User: The target is a rhodanese domain-containing protein from Candidatus Pelagibacterales: MSEIFNIPSEKIKDFLNDNSNSVVLDVRTEEEWNGVGRPDAESLNSKTLFISLLLGPDRKKNENFVKEFLDKKISKKDNVLIICRSGVRSMAAAKLLQEQGYKNLINISDGFEGNPATGEGWKKSNLPCK

The starting design is a 94-residue minibinder: SREMRRFKERLKRELEELEREAKRRYPELEKFIDNVMEHLKLLVEDPYATVEQLRKVEDFLRELGEILSRGPGALSPEELEERIRRRVSEIYDQ

Predicted complex (target, then binder):
Amino acid sequence: MSEIFNIPSEKIKDFLNDNSNSVVLDVRTEEEWNGVGRPDAESLNSKTLFISLLLGPDRKKNENFVKEFLDKKISKKDNVLIICRSGVRSMAAAKLLQEQGYKNLINISDGFEGNPATGEGWKKSNLPCK
Amino acid sequence: SREMRRFKERLKRELEELEREAKRRYPELEKFIDNVMEHLKLLVEDPYATVEQLRKVEDFLRELGEILSRGPGALSPEELEERIRRRVSEIYDQ
């Protein structure tokens, strides 16, 4: 069972530069994407995927989360960096994908909007947003 | 589960009560307390939060309640901020 690594947003630019076979998976809600903003990994020569782990204002589990990710046909050799608001949902998403055989899973531990323990988040870390 | 829902509801009530008390006692920490409590409320509401994380939130709230119950001068604002940062780090340690 491989370890899921945590990296803060401040290390993402260097990580993507050193690992061209990477994707960024944003697991926030559609309301968060539209209201708070979105990471733009394409500007860092990577790819951004948007698949919600929780749906709607009631934050119910997306029962199709794994299926939606598998439909993207991301190689199990690729690094999958997972981001949510503050690092909790993204760790949970990483564990679900680990069960599917993905071994290069990275949790962006401070998320898009930061948390008081691990960092200021993607949005405030001089990273491209869209 | 009914037990988990009751546990989360209790934690939310305690978070809200202690947030108000902490900000009243330590107004210079208002933005810091707002940020911490907002994140902890979201964690408690998260269906993927583990029982272990929720118990760490409970332990934090117990300690904060004890500090606030001691009255003026128990901890300086700097001491409280450091204590909260340490507990929050433990809660988010995954």

Where do they meet?

Expert: The binder's second and fourth helices and a loop cover a target surface that includes L54, R85, V88 and P116. All structures here, and all verdicts on whether binding rises, falls or holds, are computed rather than measured.

User: Binder E38 forms a salt bridge with target R85, while Q94 hydrogen-bonds to target G87's backbone and touches M91. Do E38Q and Q94M favour or disfavour complex formation?

Expert: They are predicted to disfavour it, and no reliable pose emerges. Removing a charge pair and a hydrogen bond could both contribute.

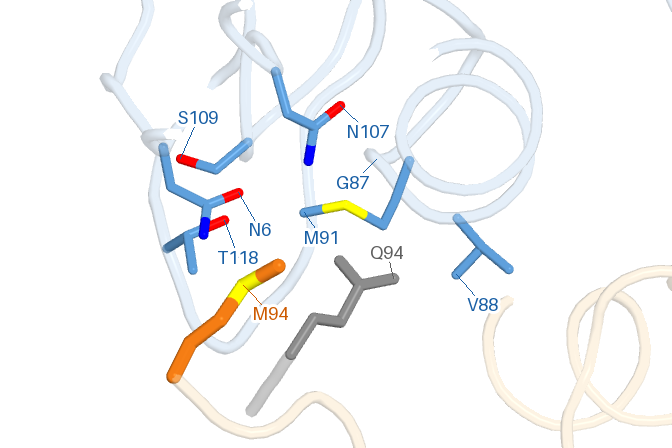
Q94M near target G87 and M91, with the old side chain gray, the new one orange and target residues blue. These views use one predicted model apiece and draw its polar contacts as dashes; the text counts only contacts that most of the models share.

User: Do N35R, H39L, Y48A and Y92L improve or worsen binding? N35 grazes target P116, and H39 hydrogen-bonds to target R85 and G114. Y48 lies against target L53, L54, K61 and A92, and Y92 against target V88 and A117.

Expert: They greatly worsen predicted binding, leaving the placement uncertain. Losing two aromatic rings may matter, though four mutations share the blame.

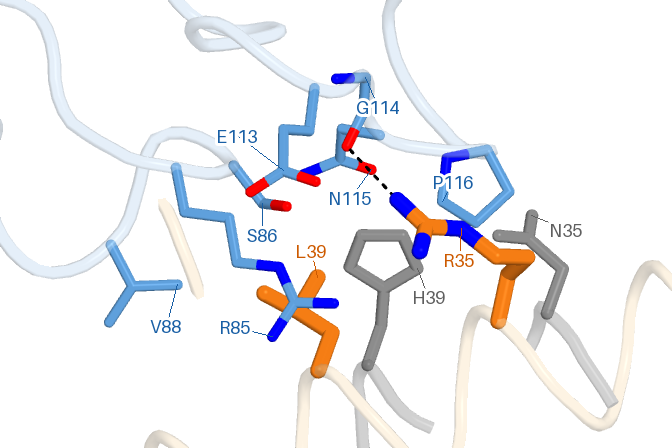
H39L and N35R near target R85 and P116.

User: L42 rests on target R85, L43 on target V88, and D46 just reaches target L54, V88 and R89. What consequence do L42M, L43Q and D46E have, together with Y48R at that tyrosine?

Expert: Modelled binding becomes much weaker, with no dependable pose. Glutamine and arginine may suit their largely hydrophobic surroundings poorly.

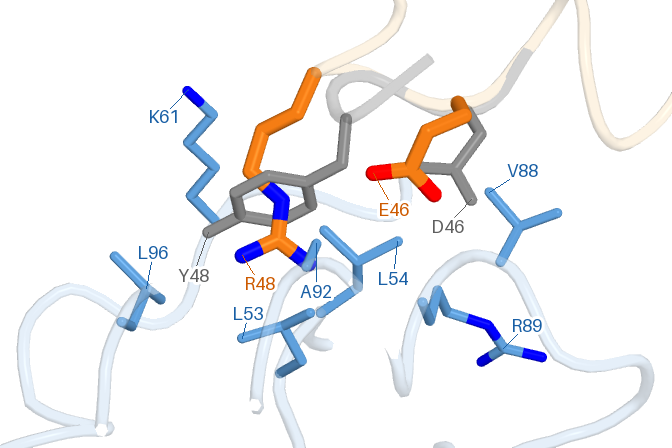
Y48R and D46E near target L53, L54 and R89.

User: Would H39A with D46E give me a better binder, replacing that hydrogen-bonding histidine and the loop's lightly touching aspartate?

Expert: Yes, a far better one by prediction, and it becomes the working design. A39 gives up the hydrogen bonds but touches target P116. E46 forms salt bridges with target R59 and R89 and leans on target V88. Its extra methylene probably brings the charge within reach, although H39A may contribute too.

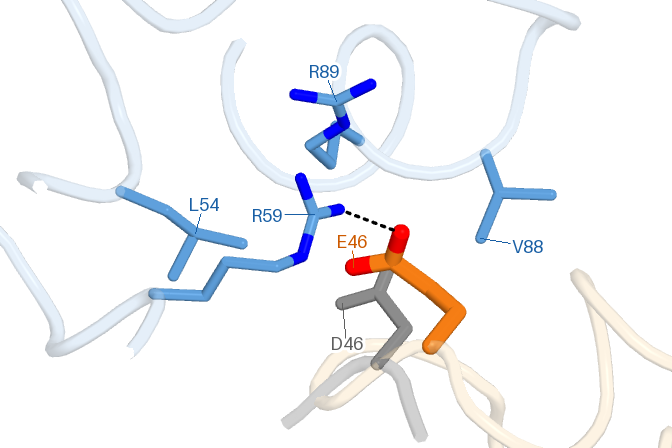
D46E near target R59 and R89.

User: Does E46D with A49G weaken or strengthen the association? E46 holds those arginines, and A49 brushes target V88.

Expert: It sharply weakens the computed association, and the pose becomes unreliable. Aspartate may fall short, and glycine may loosen the loop.

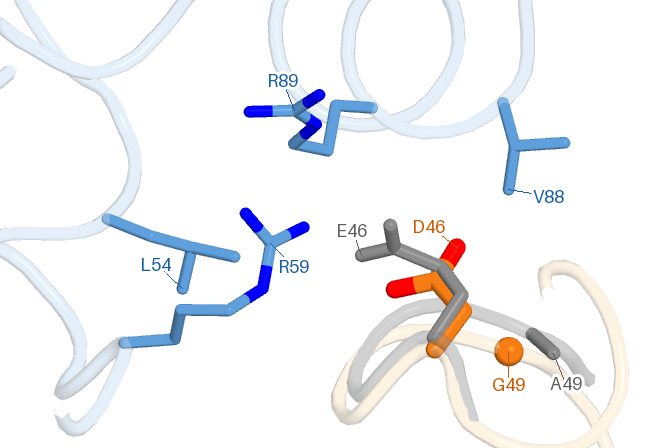
E46D and A49G near target R59, V88 and R89.

User: Binder V88 contacts target P116 and A117, and Q94 bonds to target G87. Is the complex favoured by V88I with Q94H?

Expert: It is strongly disfavoured in the model. I88 keeps both contacts and H94 still touches target M91, but the hydrogen bond disappears, and binder V36 and Y92 leave target P116. Histidine may not reproduce glutamine's bonding geometry.

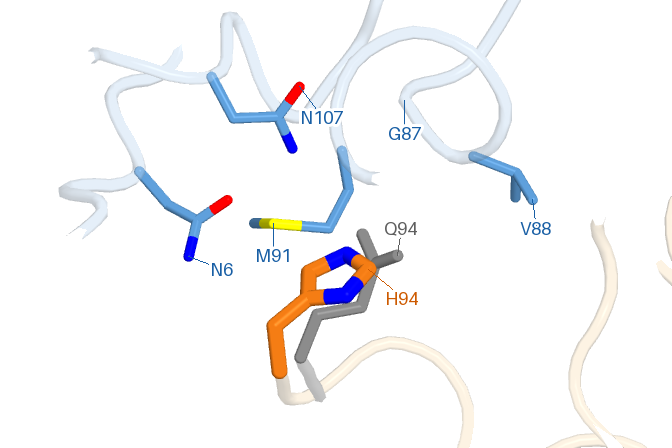
Q94H near target G87 and M91.

User: Do E46W and A49V, at the bridging glutamate and the alanine beside target V88, help or hurt?

Expert: They hurt predicted binding badly, with no trustworthy placement. Tryptophan is bulky and cannot form salt bridges, which is a likely cause.

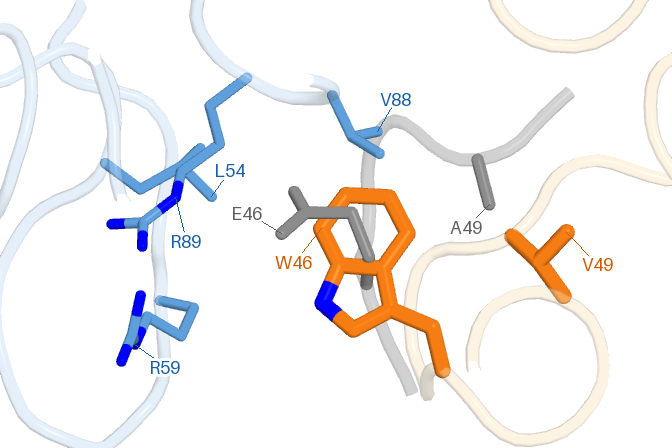
E46W and A49V near target R59, V88 and R89.

User: L42 lies on target R85, and Y92 now covers target N115, P116 and A117. What follows from L42A with Y92H?

Expert: Binding is expected to become much weaker, and the arrangement is unresolved. Both replacements are smaller, so they may bury less surface.

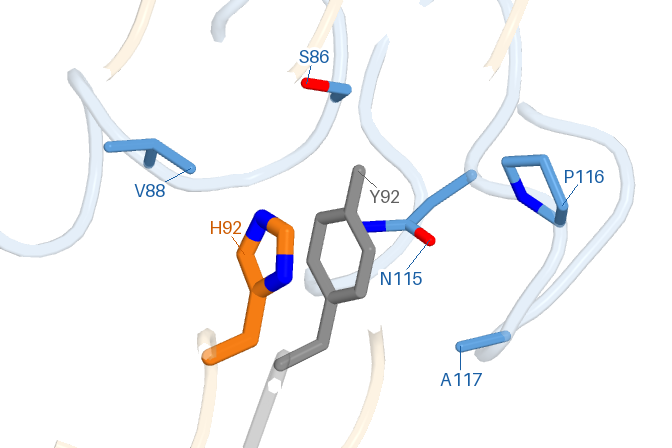
Y92H near target N115, P116 and A117.

User: Would ordering L43G with Y48W get me a better binder? L43 meets target V88, and Y48 occupies the patch around target L53 and L54.

Expert: No, a far worse one is predicted, without a convincing pose. Glycine removes a side chain and can destabilise a helix, so tryptophan need not be responsible.

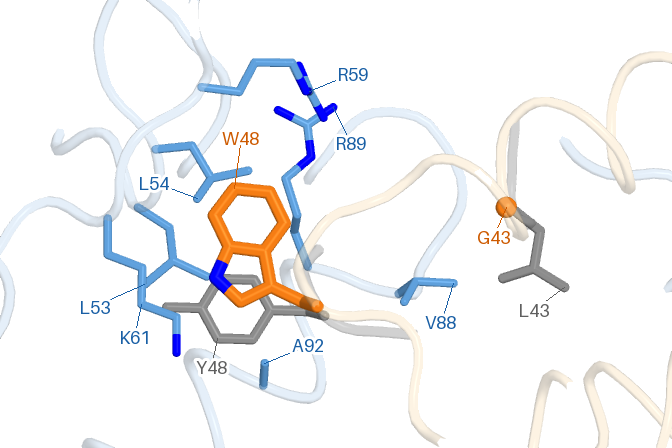
Y48W and L43G near target L53, L54 and V88.

User: Does E46D with P77A weaken or strengthen the association? E46 pairs with both arginines, while P77, in the fourth helix, has no persistent target contact.

Expert: It greatly weakens the modelled association. D46 loses both salt bridges, and binder A39, V88 and Y92 slip off target P116, although binder R85 gains a hydrogen bond to its backbone. A77 remains out of contact, which points to glutamate's length as important.

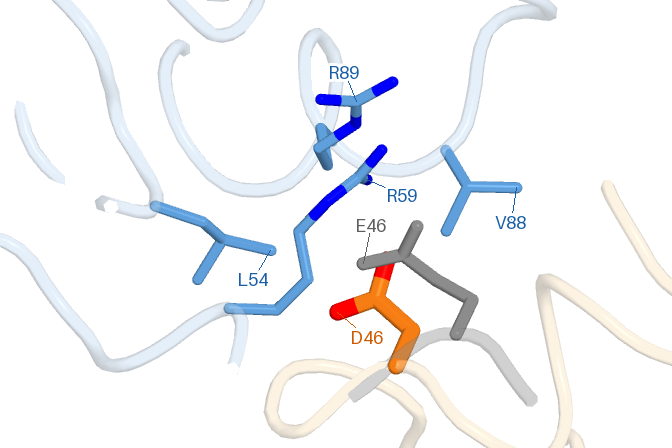
E46D near target R59 and R89.

User: L42 sits against target R85, and Q53, in the third helix, skims target V88. Do L42Y and Q53M favour the complex?

Expert: They are predicted to favour it, and this mutant becomes the working design. Y42 keeps the R85 contact and hydrogen-bonds to target R89, while M53 settles onto target V88. Binder P47 gains target R59, though V36 loses target P116. Both the hydroxyl and the hydrophobic methionine plausibly help.

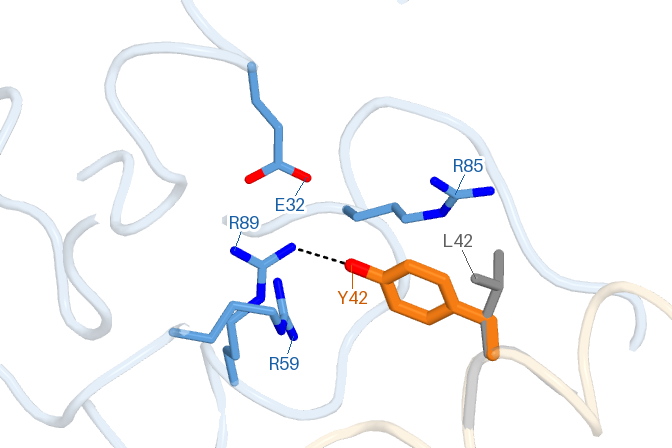
L42Y near target R85 and R89.

User: Do E46K and Y92F improve or worsen binding? These alter the arginines' partner and the ring over target P116.

Expert: They worsen it greatly in the prediction, and no firm pose results. Lysine probably repels the arginines, obscuring any effect of losing the tyrosine's hydroxyl.

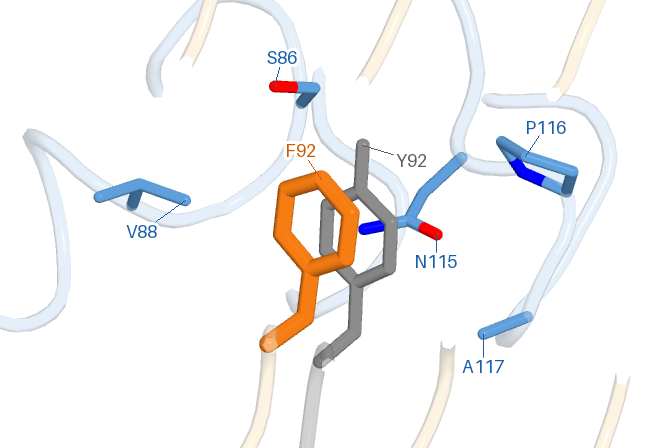
Y92F near target N115, P116 and A117.

User: Binder V88 and Y92 both touch target P116 and A117. What do V88W and Y92Q do?

Expert: Computed binding becomes much weaker, with the placement in doubt. Tryptophan may crowd this loop, while glutamine lacks a broad face to cover it.

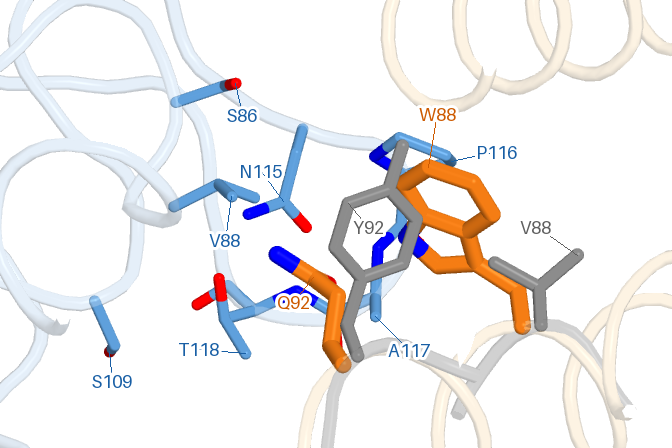
Y92Q and V88W near target P116 and A117.

User: Would M37F, E46N, Y48N and Q94A make a better binder? M37 has no regular target contact, while the others engage the target's arginines, leucine patch and G87, respectively.

Expert: No, a far worse one is expected, with no credible pose. Three contact points change at once, so their costs cannot be separated.

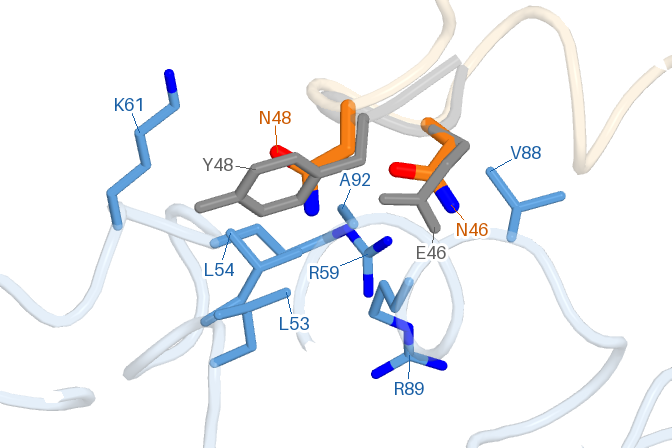
Y48N and E46N near target L54, R59 and R89.

User: Do K8R, N35L, D59S and R85K weaken or strengthen the association? N35 grazes target P116, and binder K8, D59 and R85 make no lasting target contact.

Expert: They strengthen the predicted association, giving a new working design. L35 rests on target P116, joined by binder F32 and V36, as binder A39 and V88 leave it. E38 regains its salt bridge with target R85. R8 and S59 stay out of contact, and K85 only brushes the target. A hydrophobic cluster around the proline is a plausible reason, but L35 is not tested alone.

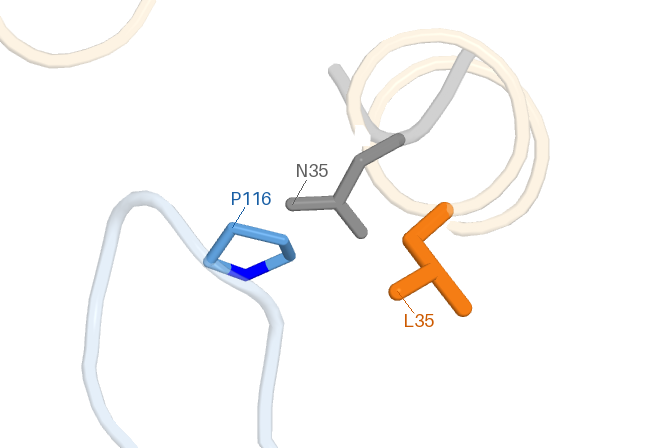
N35L beside target P116.

User: P47 contacts target L54 and R59, and K85 lightly touches target P116 and A117. Is complex formation favoured by P47I with K85S?

Expert: It is heavily disfavoured in the model, and the pose is uncertain. Proline's rigidity may hold its neighbours E46 and Y48 in place, though K85S could also matter.

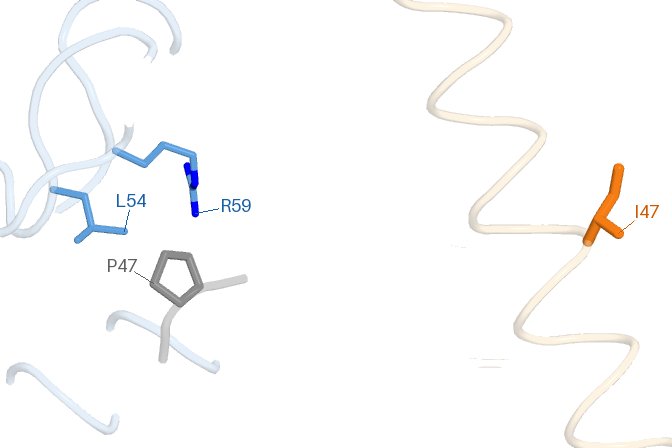
P47I near target L54 and R59.

User: Y42 now hydrogen-bonds to target R59 and R89 and lies on target R85, while A49 skims target V88. Do Y42I and A49I improve or worsen binding?

Expert: They worsen predicted binding considerably. I42 scarcely reaches target R85, I49 has no stable contact, and binder A39 and M53 lose target N115 and V88, respectively. Losing tyrosine's reach and hydroxyl probably contributes.

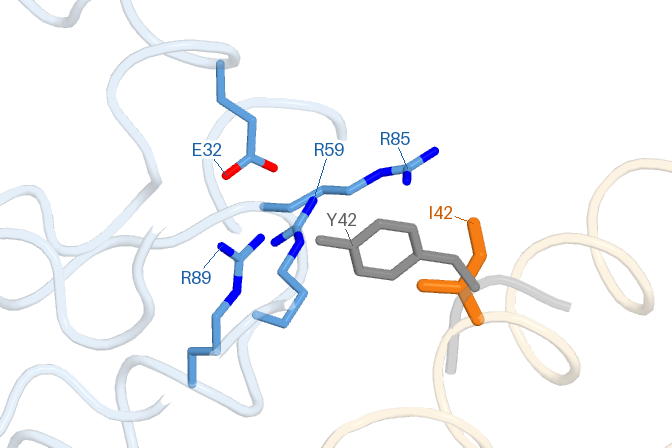
Y42I near target R59, R85 and R89.

User: Which design comes out best?

Expert: The one carrying K8R, N35L, H39A, L42Y, D46E, Q53M, D59S and R85K. Its predicted binding is far better than the start's, with a confidently modelled interface.

Its sequence is: SREMRRFRERLKRELEELEREAKRRYPELEKFIDLVMEALKYLVEEPYATVEMLRKVESFLRELGEILSRGPGALSPEELEERIKRRVSEIYDQ

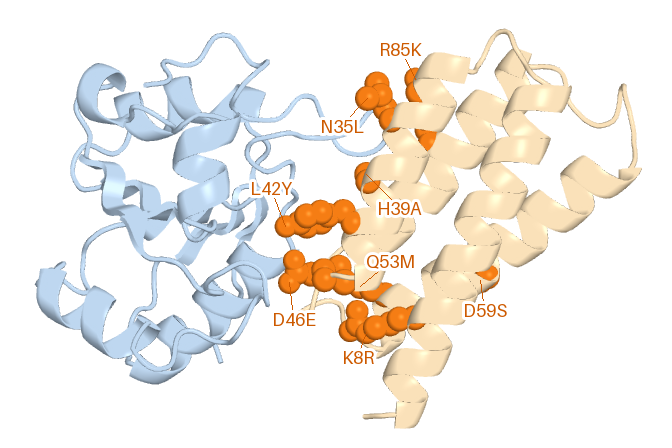
The final complex, with the target pale blue, the binder pale orange and side chains that differ from the start as orange spheres.

User: What does this target want from a binder?

Expert: The predictions favour long acidic or hydrogen-bonding side chains facing its arginines: binder E46 and Y42 for target R59 and R89, and E38 for target R85. They also favour hydrophobic cover, with binder F32, L35 and V36 on target P116, P47 and Y48 on target L54, and M53 and Y92 on target V88. A small residue suffices at binder position 39, and Q94 supplies a hydrogen bond to target G87's backbone.

The predictions argue against shortening E46 or removing its negative charge, and against replacing Y42, P47, Y48, Y92 or Q94. Every mutant combines mutations, so these individual preferences remain inferences.